# Editing a minibinder against a bacterial PPC domain protein

The target is a bacterial PPC domain-containing protein, possibly shown here as just one domain. Its site combines a glutamate-rich helical surface with neighboring strands and loops.

Target sequence: MKYIKQEECYLIRLYKDEDLFSALEEFAVAEELSAGMLKGIGALKEVELGFYHLETKTYDRKEFNGDFELLSLDGNLSYLDGRPFFHIHTVLGDEDFSCKGGHLFRAKVAVTTEIYFFPITQRIERKMDEEIGLNLLSLPEAFSRCGIKG

Starting binder, 86 residues: NEEEQREKNREFLLFLLRVLARAAERGRDIDRMIPQFEWLYERYIENNPEADTPEFAERFRSYMEEARAAKGDAAAIRRLVERAGQ

Every structure and effect below comes from a structure prediction model, with no binding measured. Each step edits the working design, the best so far. Target residues are labelled as such, and all others belong to the binder.

## Step 1: E50G

Q: Loop residue E50 has no steady target contact. What does glycine do there?

A: The predicted effect is neutral, and the edit is dropped. The variant cannot be placed confidently on the target.

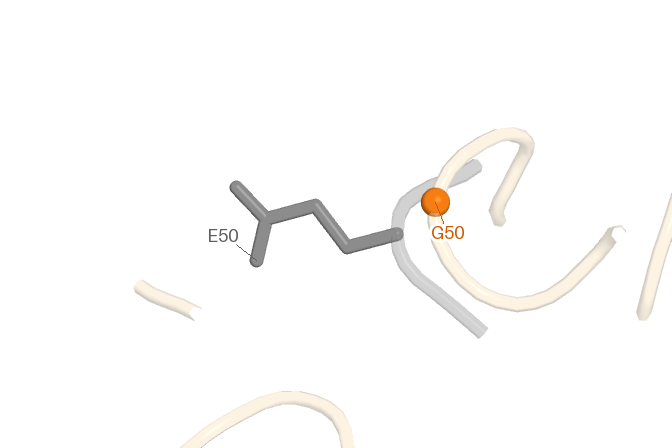
E50G, with the old side chain gray and the new orange; target residues, blue in close-ups, are too distant to appear. Dashes in these pictures mark polar contacts in a single prediction; the text counts only contacts that most of the models share.

## Step 2: R26N+Q36D+R43T

Q: R26 in helix 1 forms salt bridges with target E18 and E26. In helix 2, Q36 rests on target V29 and E32, and R43 pairs with target E125. What follows from replacing all three?

A: The variant is predicted to bind more weakly, and no reliable pose emerges. Trading positive charge for negative probably suits this acidic surface poorly.

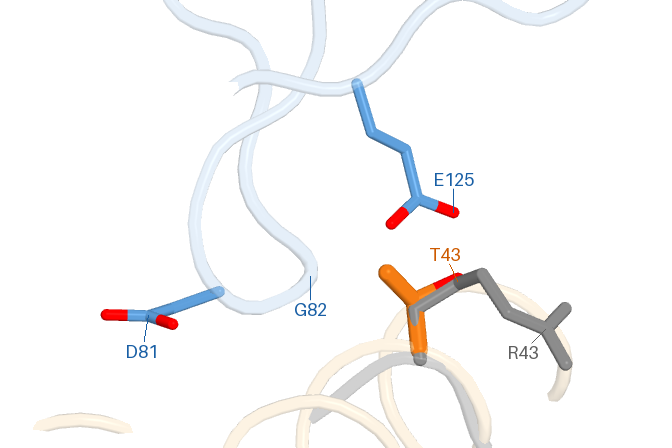
R43T on the earlier pose, with target D81, G82 and E125.

## Step 3: R22M+A23M+M33G

Q: In helix 1, R22 touches target S22 and A23 grazes target E26; M33 in helix 2 meets target A30. How does this combination fare?

A: Predicted binding is about unchanged, so the starting design stays. The pose shifts, putting M22 on target E26 and M23 on target A30. R18 gains a salt bridge to target E26 while R26 and R28 lose theirs, so gains may offset losses.

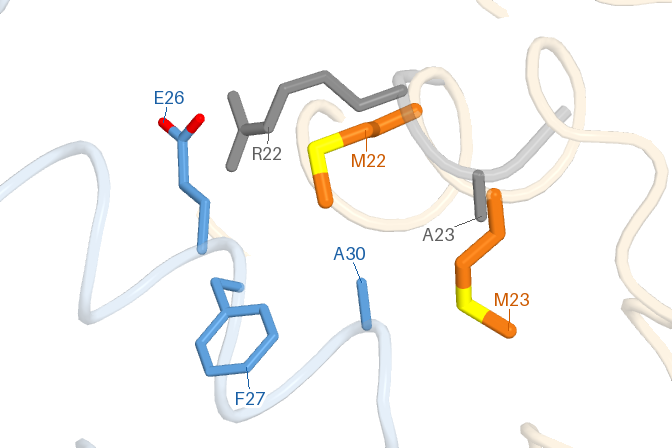
R22M+A23M with target E26, F27 and A30, the old binder overlaid on the new pose.

## Step 4: A23N+F37L

Q: A23 and helix 2 residue F37 only brush target E26 and V29, respectively. Does changing them matter?

A: The pair is computed to be unfavorable. With the pose uncertain, contacts offer no explanation.

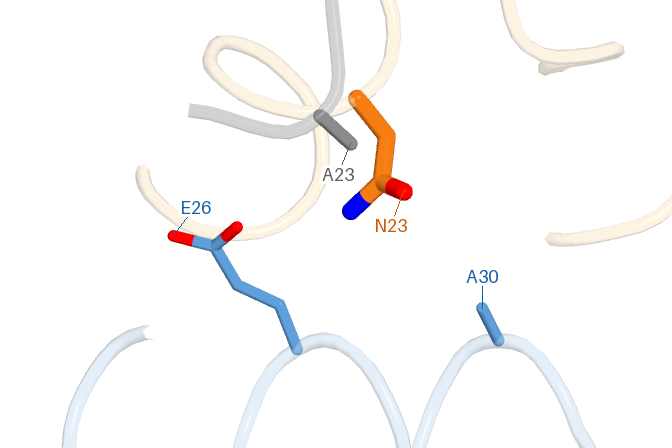
A23N with target E26 and A30.

## Step 5: N1G+N47V

Q: Terminal N1 has no steady contact, and N47 in helix 2 skims target D81, G82 and E125. What happens?

A: The predicted effect is negative, with no dependable pose. Valine cannot hydrogen bond to those acidic side chains, which may contribute.

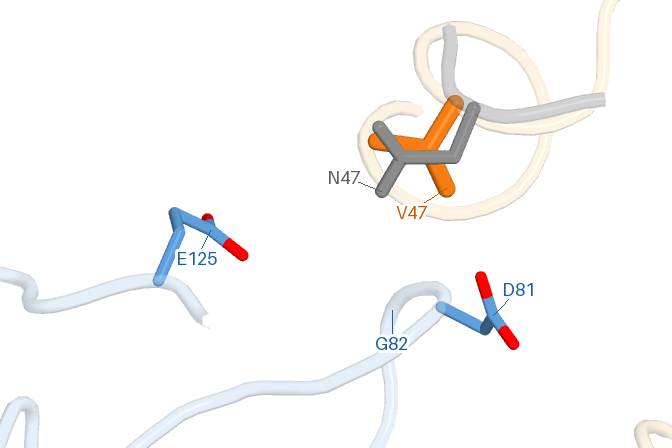
N47V with target D81, G82 and E125.

## Step 6: R22N+R32K+N48G

Q: R22 touches target S22, R32 in helix 2 hydrogen bonds to the target A30 backbone, and loop residue N48 grazes target D81. What do shorter side chains do?

A: Weaker binding is predicted. They may not reach the old partners, but the pose is too uncertain to tell.

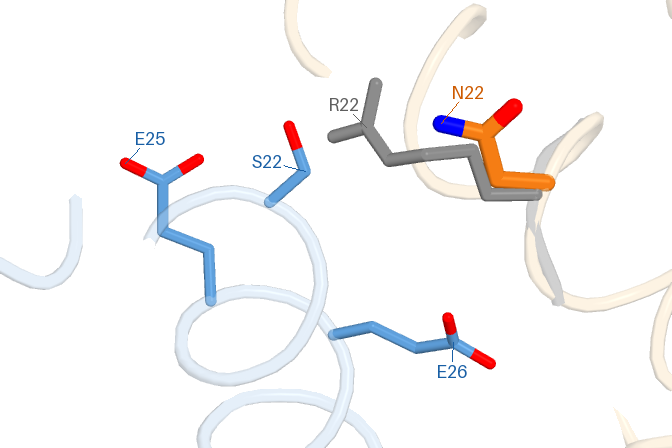
R22N on the earlier pose, with target S22, E25 and E26.

## Step 7: E11M+R22Q+F37L

Q: E11 in helix 1 brushes target R83, R22 lies against target S22, and F37 brushes target V29. What is the effect?

A: This variant is predicted to bind much more tightly and becomes the working design. Q22 hydrogen bonds to the target S22 backbone and to target E26, while M11 and L37 remain marginal contacts. Glutamine's amide plausibly helps, though the edits are not separated here.

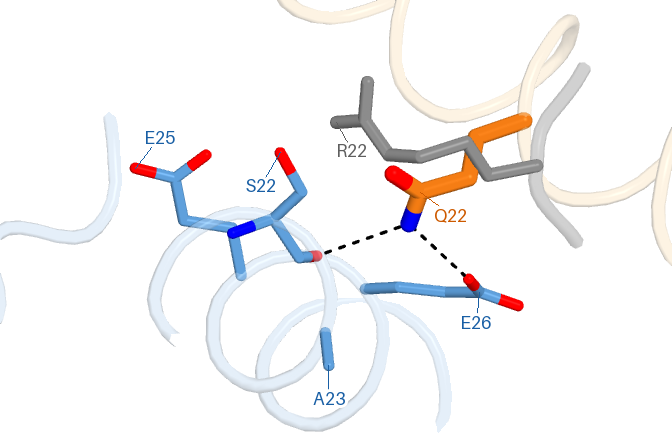
R22Q with target S22, A23, E25 and E26.

## Step 8: Q22R+R43K

Q: Q22 bonds to target S22 and E26, and R43 now just grazes target R123. How do arginine and lysine compare?

A: Together they are computed to be strongly unfavorable. R22 still touches target S22 but lacks the hydrogen bonds, a possible cause. K43 leans on target R123, and K8 loses its salt bridge to target D81.

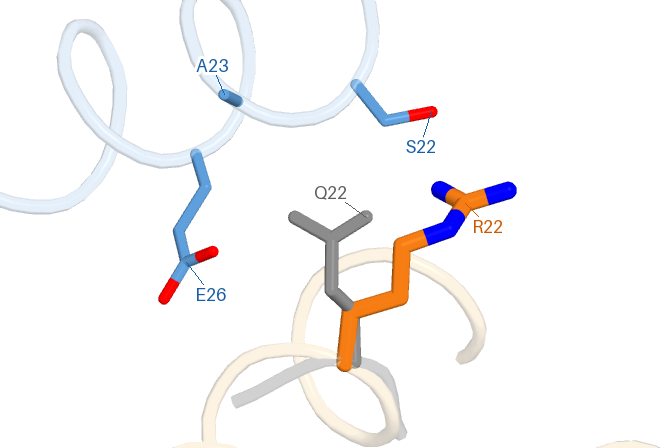
Q22R with target S22, A23 and E26.

## Step 9: R28M+W39E+L40S

Q: Loop residue R28 pairs with target E26; in helix 2, W39 covers target E32 and L40 covers target Y79. What do these replacements bring?

A: The predicted effect is strongly negative, leaving no trustworthy pose. Losing a charge pair and hydrophobic bulk, while adding an acid near target E32, is a likely reason.

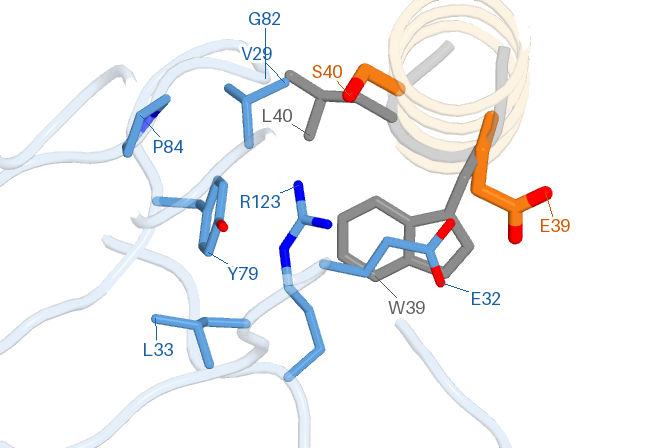
W39E+L40S with target V29, E32, Y79 and R123.

## Step 10: Q22R

Q: Q22 hydrogen bonds to target S22 and E26. What does arginine do by itself?

A: Binding is predicted to be much weaker, and the placement is uncertain. In this sequence glutamine matters, presumably through those bonds.

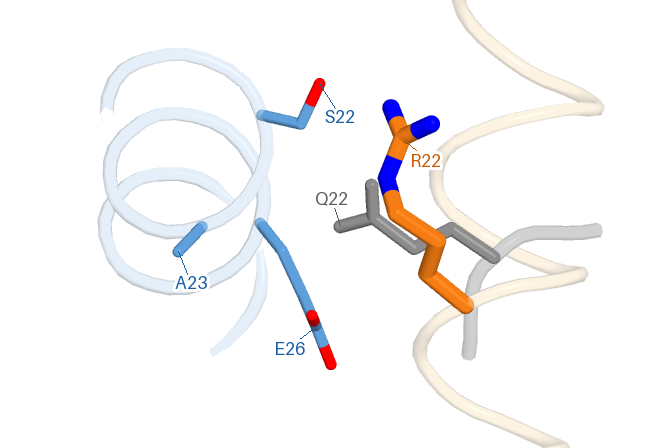
Q22R with target S22, A23 and E26.

## Step 11: R43K

Q: R43 sits at the edge of target R123. What does lysine do by itself?

A: The edit is computed to be favorable and joins the working design. K43 makes the same faint contact, so contacts do not explain the gain. The loss in step 8 now points to Q22R.

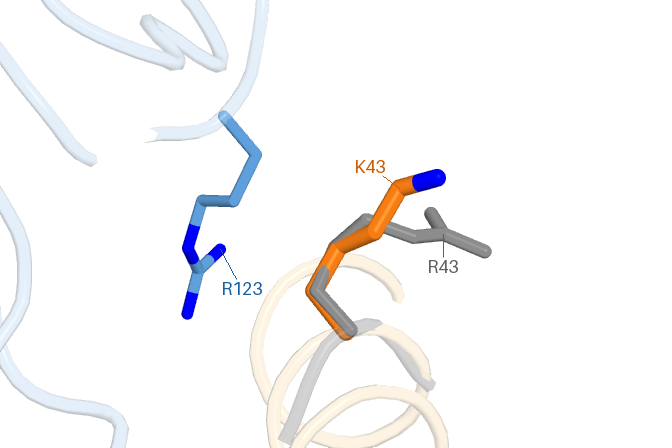
R43K with target R123.

## Step 12: Q22R+A23N+Q36H

Q: Q22 bonds to target S22 and E26, A23 grazes target E26, and Q36 lies across target V29, A30 and E32, bonding to the target A30 backbone. How does the trio fare?

A: The predicted effect is large and negative. The binder adopts a different pose, where R22 pairs with target E31, N23 bonds to the target A30 backbone, and H36 bonds to target R83. These apparently cannot replace the earlier fit.

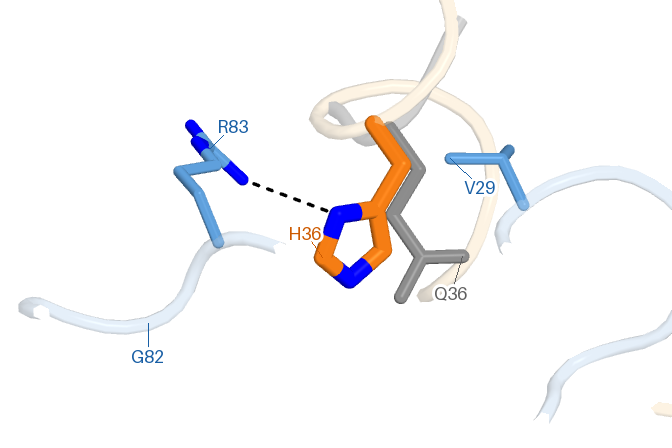
Q36H with target V29, G82 and R83, the old binder overlaid on the new pose.

## Step 13: M11E+W39F

Q: M11 brushes target R83, and W39 rests on target E32 and L33. What comes of glutamate and a smaller ring?

A: Tighter binding is predicted, and both edits enter the working design. E11 remains peripheral, F39 settles against target R123, and F12 regains contact with target R83. The smaller ring may seat better, but neither edit is tested alone.

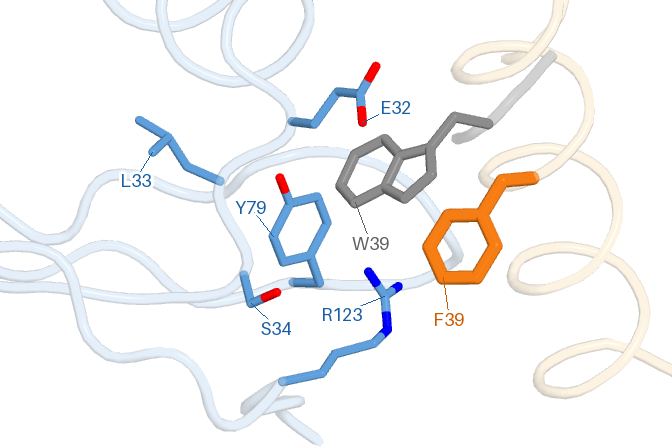
W39F with target E32, L33, Y79 and R123.

## Step 14: Q22R+A23N

Q: Q22 bonds to target S22 and E26, and A23 now fits against target E26. What happens when both grow?

A: The pair is computed to be highly unfavorable. R22 gains a salt bridge to target E26 as R28 loses its own, and N23 makes only light contact. Asparagine may fit poorly where alanine was snug.

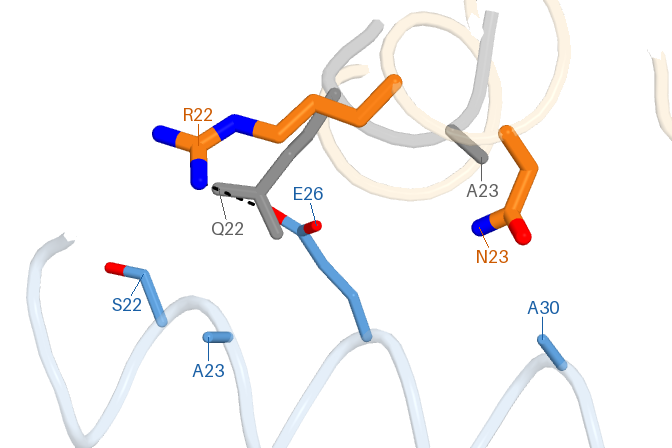
Q22R+A23N with target S22, A23, E26 and A30.

## Step 15: Q36H

Q: Q36 lies against target V29 and E32. Can histidine substitute?

A: The variant is predicted to bind far more weakly. H36 touches the same residues, so the contacts leave this unexplained. A rigid ring may suit the spot less than a flexible amide.

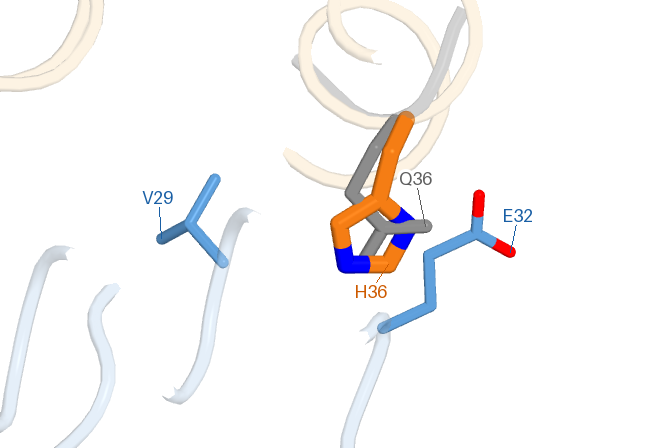
Q36H with target V29 and E32.

## Step 16: F15M+Q22N+A23V

Q: F15 in helix 1 spans target E25, R83 and P84, Q22 bonds to target S22 and E26, and A23 meets target E26. What does this set do?

A: Its predicted effect is sharply negative. The pose shifts: M15 retains only target E25, N22 loses the hydrogen bonds, V23 moves to target A30, and R26 loses its salt bridges. Helix 1 seems to lose its anchoring.

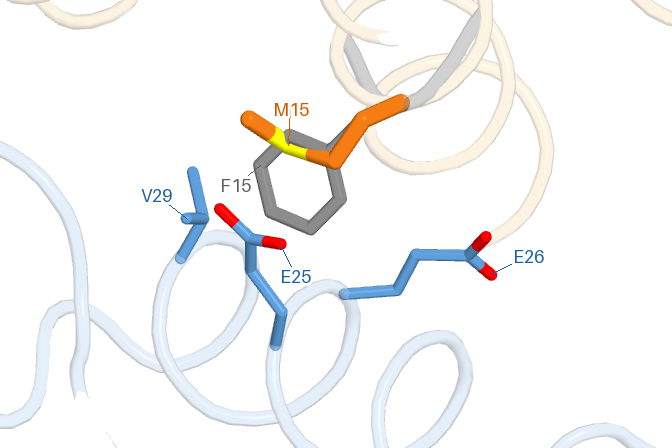
F15M with target E25, E26 and V29, the old binder overlaid on the new pose.

## Step 17: Q36H+F39W+N47V

Q: Q36 touches target V29 and E32, F39 meets target R123, and N47 now touches target D81 and bonds to target E125. What is the result?

A: Much weaker binding is predicted. H36 adds hydrogen bonds to target A30 and E32, W39 turns to target E32, and V47 loses the bond to target E125. Histidine, already costly alone, could account for the drop.

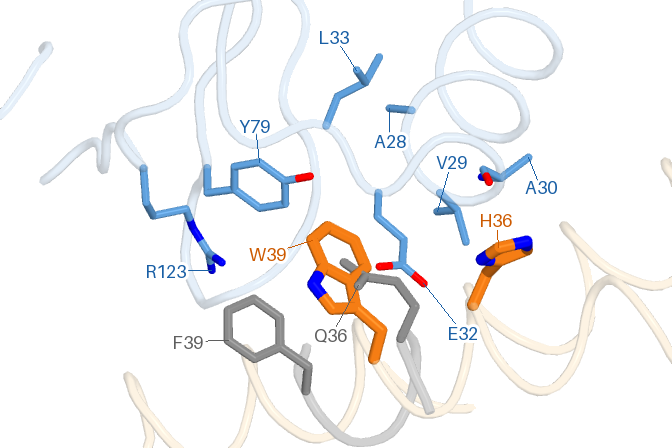
Q36H+F39W with target V29, A30, E32 and R123.

## Step 18: Q36H+F39W

Q: Q36 rests on target V29 and E32, and F39 on target R123. How do these edits fare with N47 retained?

A: They are computed to be very unfavorable, so the previous loss does not require N47V. W39 reaches target Y79 and R123, but H36 leaves target V29 and Q22 leaves target S22. Histidine remains a likely cause.

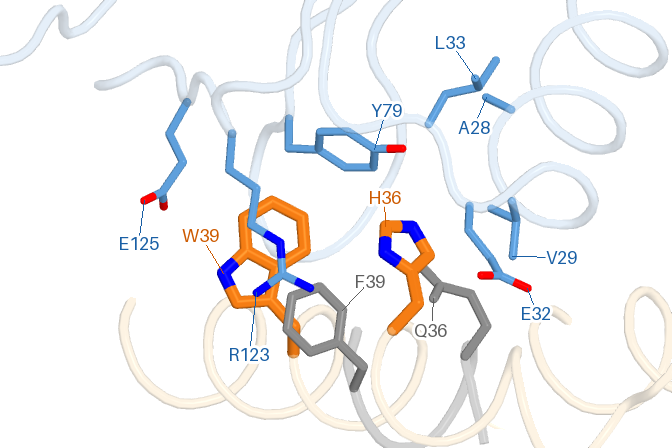
Q36H+F39W with target V29, E32, Y79 and R123.

## Step 19: Q22R

Q: Q22 still bonds to target S22 and E26. What does arginine do now that K43, E11 and F39 are present?

A: Predicted binding hardly changes, and Q22 stays. R22 hydrogen bonds to target S22 here, which may compensate. The penalty in step 10 therefore depends on the surrounding sequence, and A23N looks more responsible for step 14.

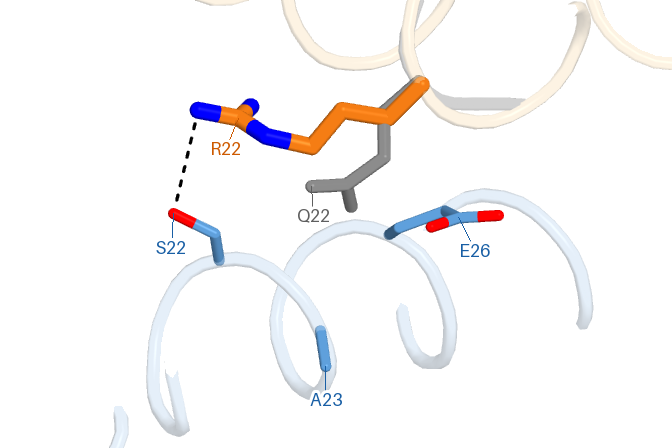
Q22R with target S22, A23 and E26.

## The resulting design

The best design, from step 13, carries R22Q+F37L+W39F+R43K. It has a confidently modelled interface and is predicted to bind much more tightly than the start.

Final sequence: NEEEQREKNREFLLFLLRVLAQAAERGRDIDRMIPQLEFLYEKYIENNPEADTPEFAERFRSYMEEARAAKGDAAAIRRLVERAGQ

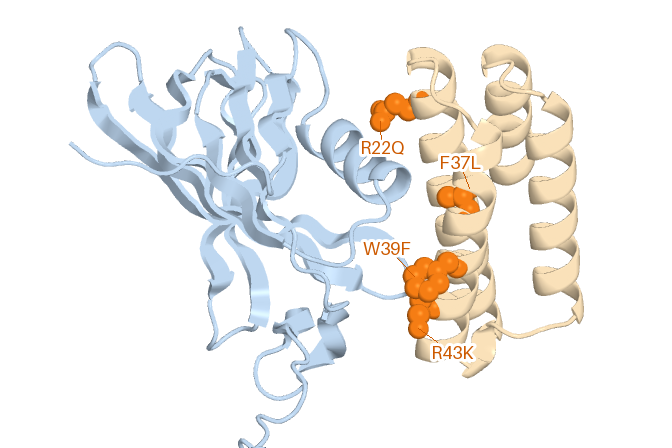
The final complex, with the target pale blue, the binder pale orange and changed side chains as orange spheres.

## What this target wants

On helix 1 and its following loop, the predictions favor aromatic F12 and F15 against target R83, small A23 beside target E26, and positive K8, R26 and R28 facing target D81, E18 and E26. Glutamine is the most dependable choice at binder position 22, bonding to target S22 and E26; arginine matches it in only one background.

On helix 2, they favor Q36 over target V29 and E32, hydrophobic L40 on target V29 and Y79, and polar N47 near target D81 and E125. Lysine is preferred to arginine at binder position 43, while F39 has support only in combination.

The clearest edit to avoid is Q36H. Combinations that include A23N, or that strip away the salt-bridging arginines and hydrophobic bulk, also fare poorly in prediction.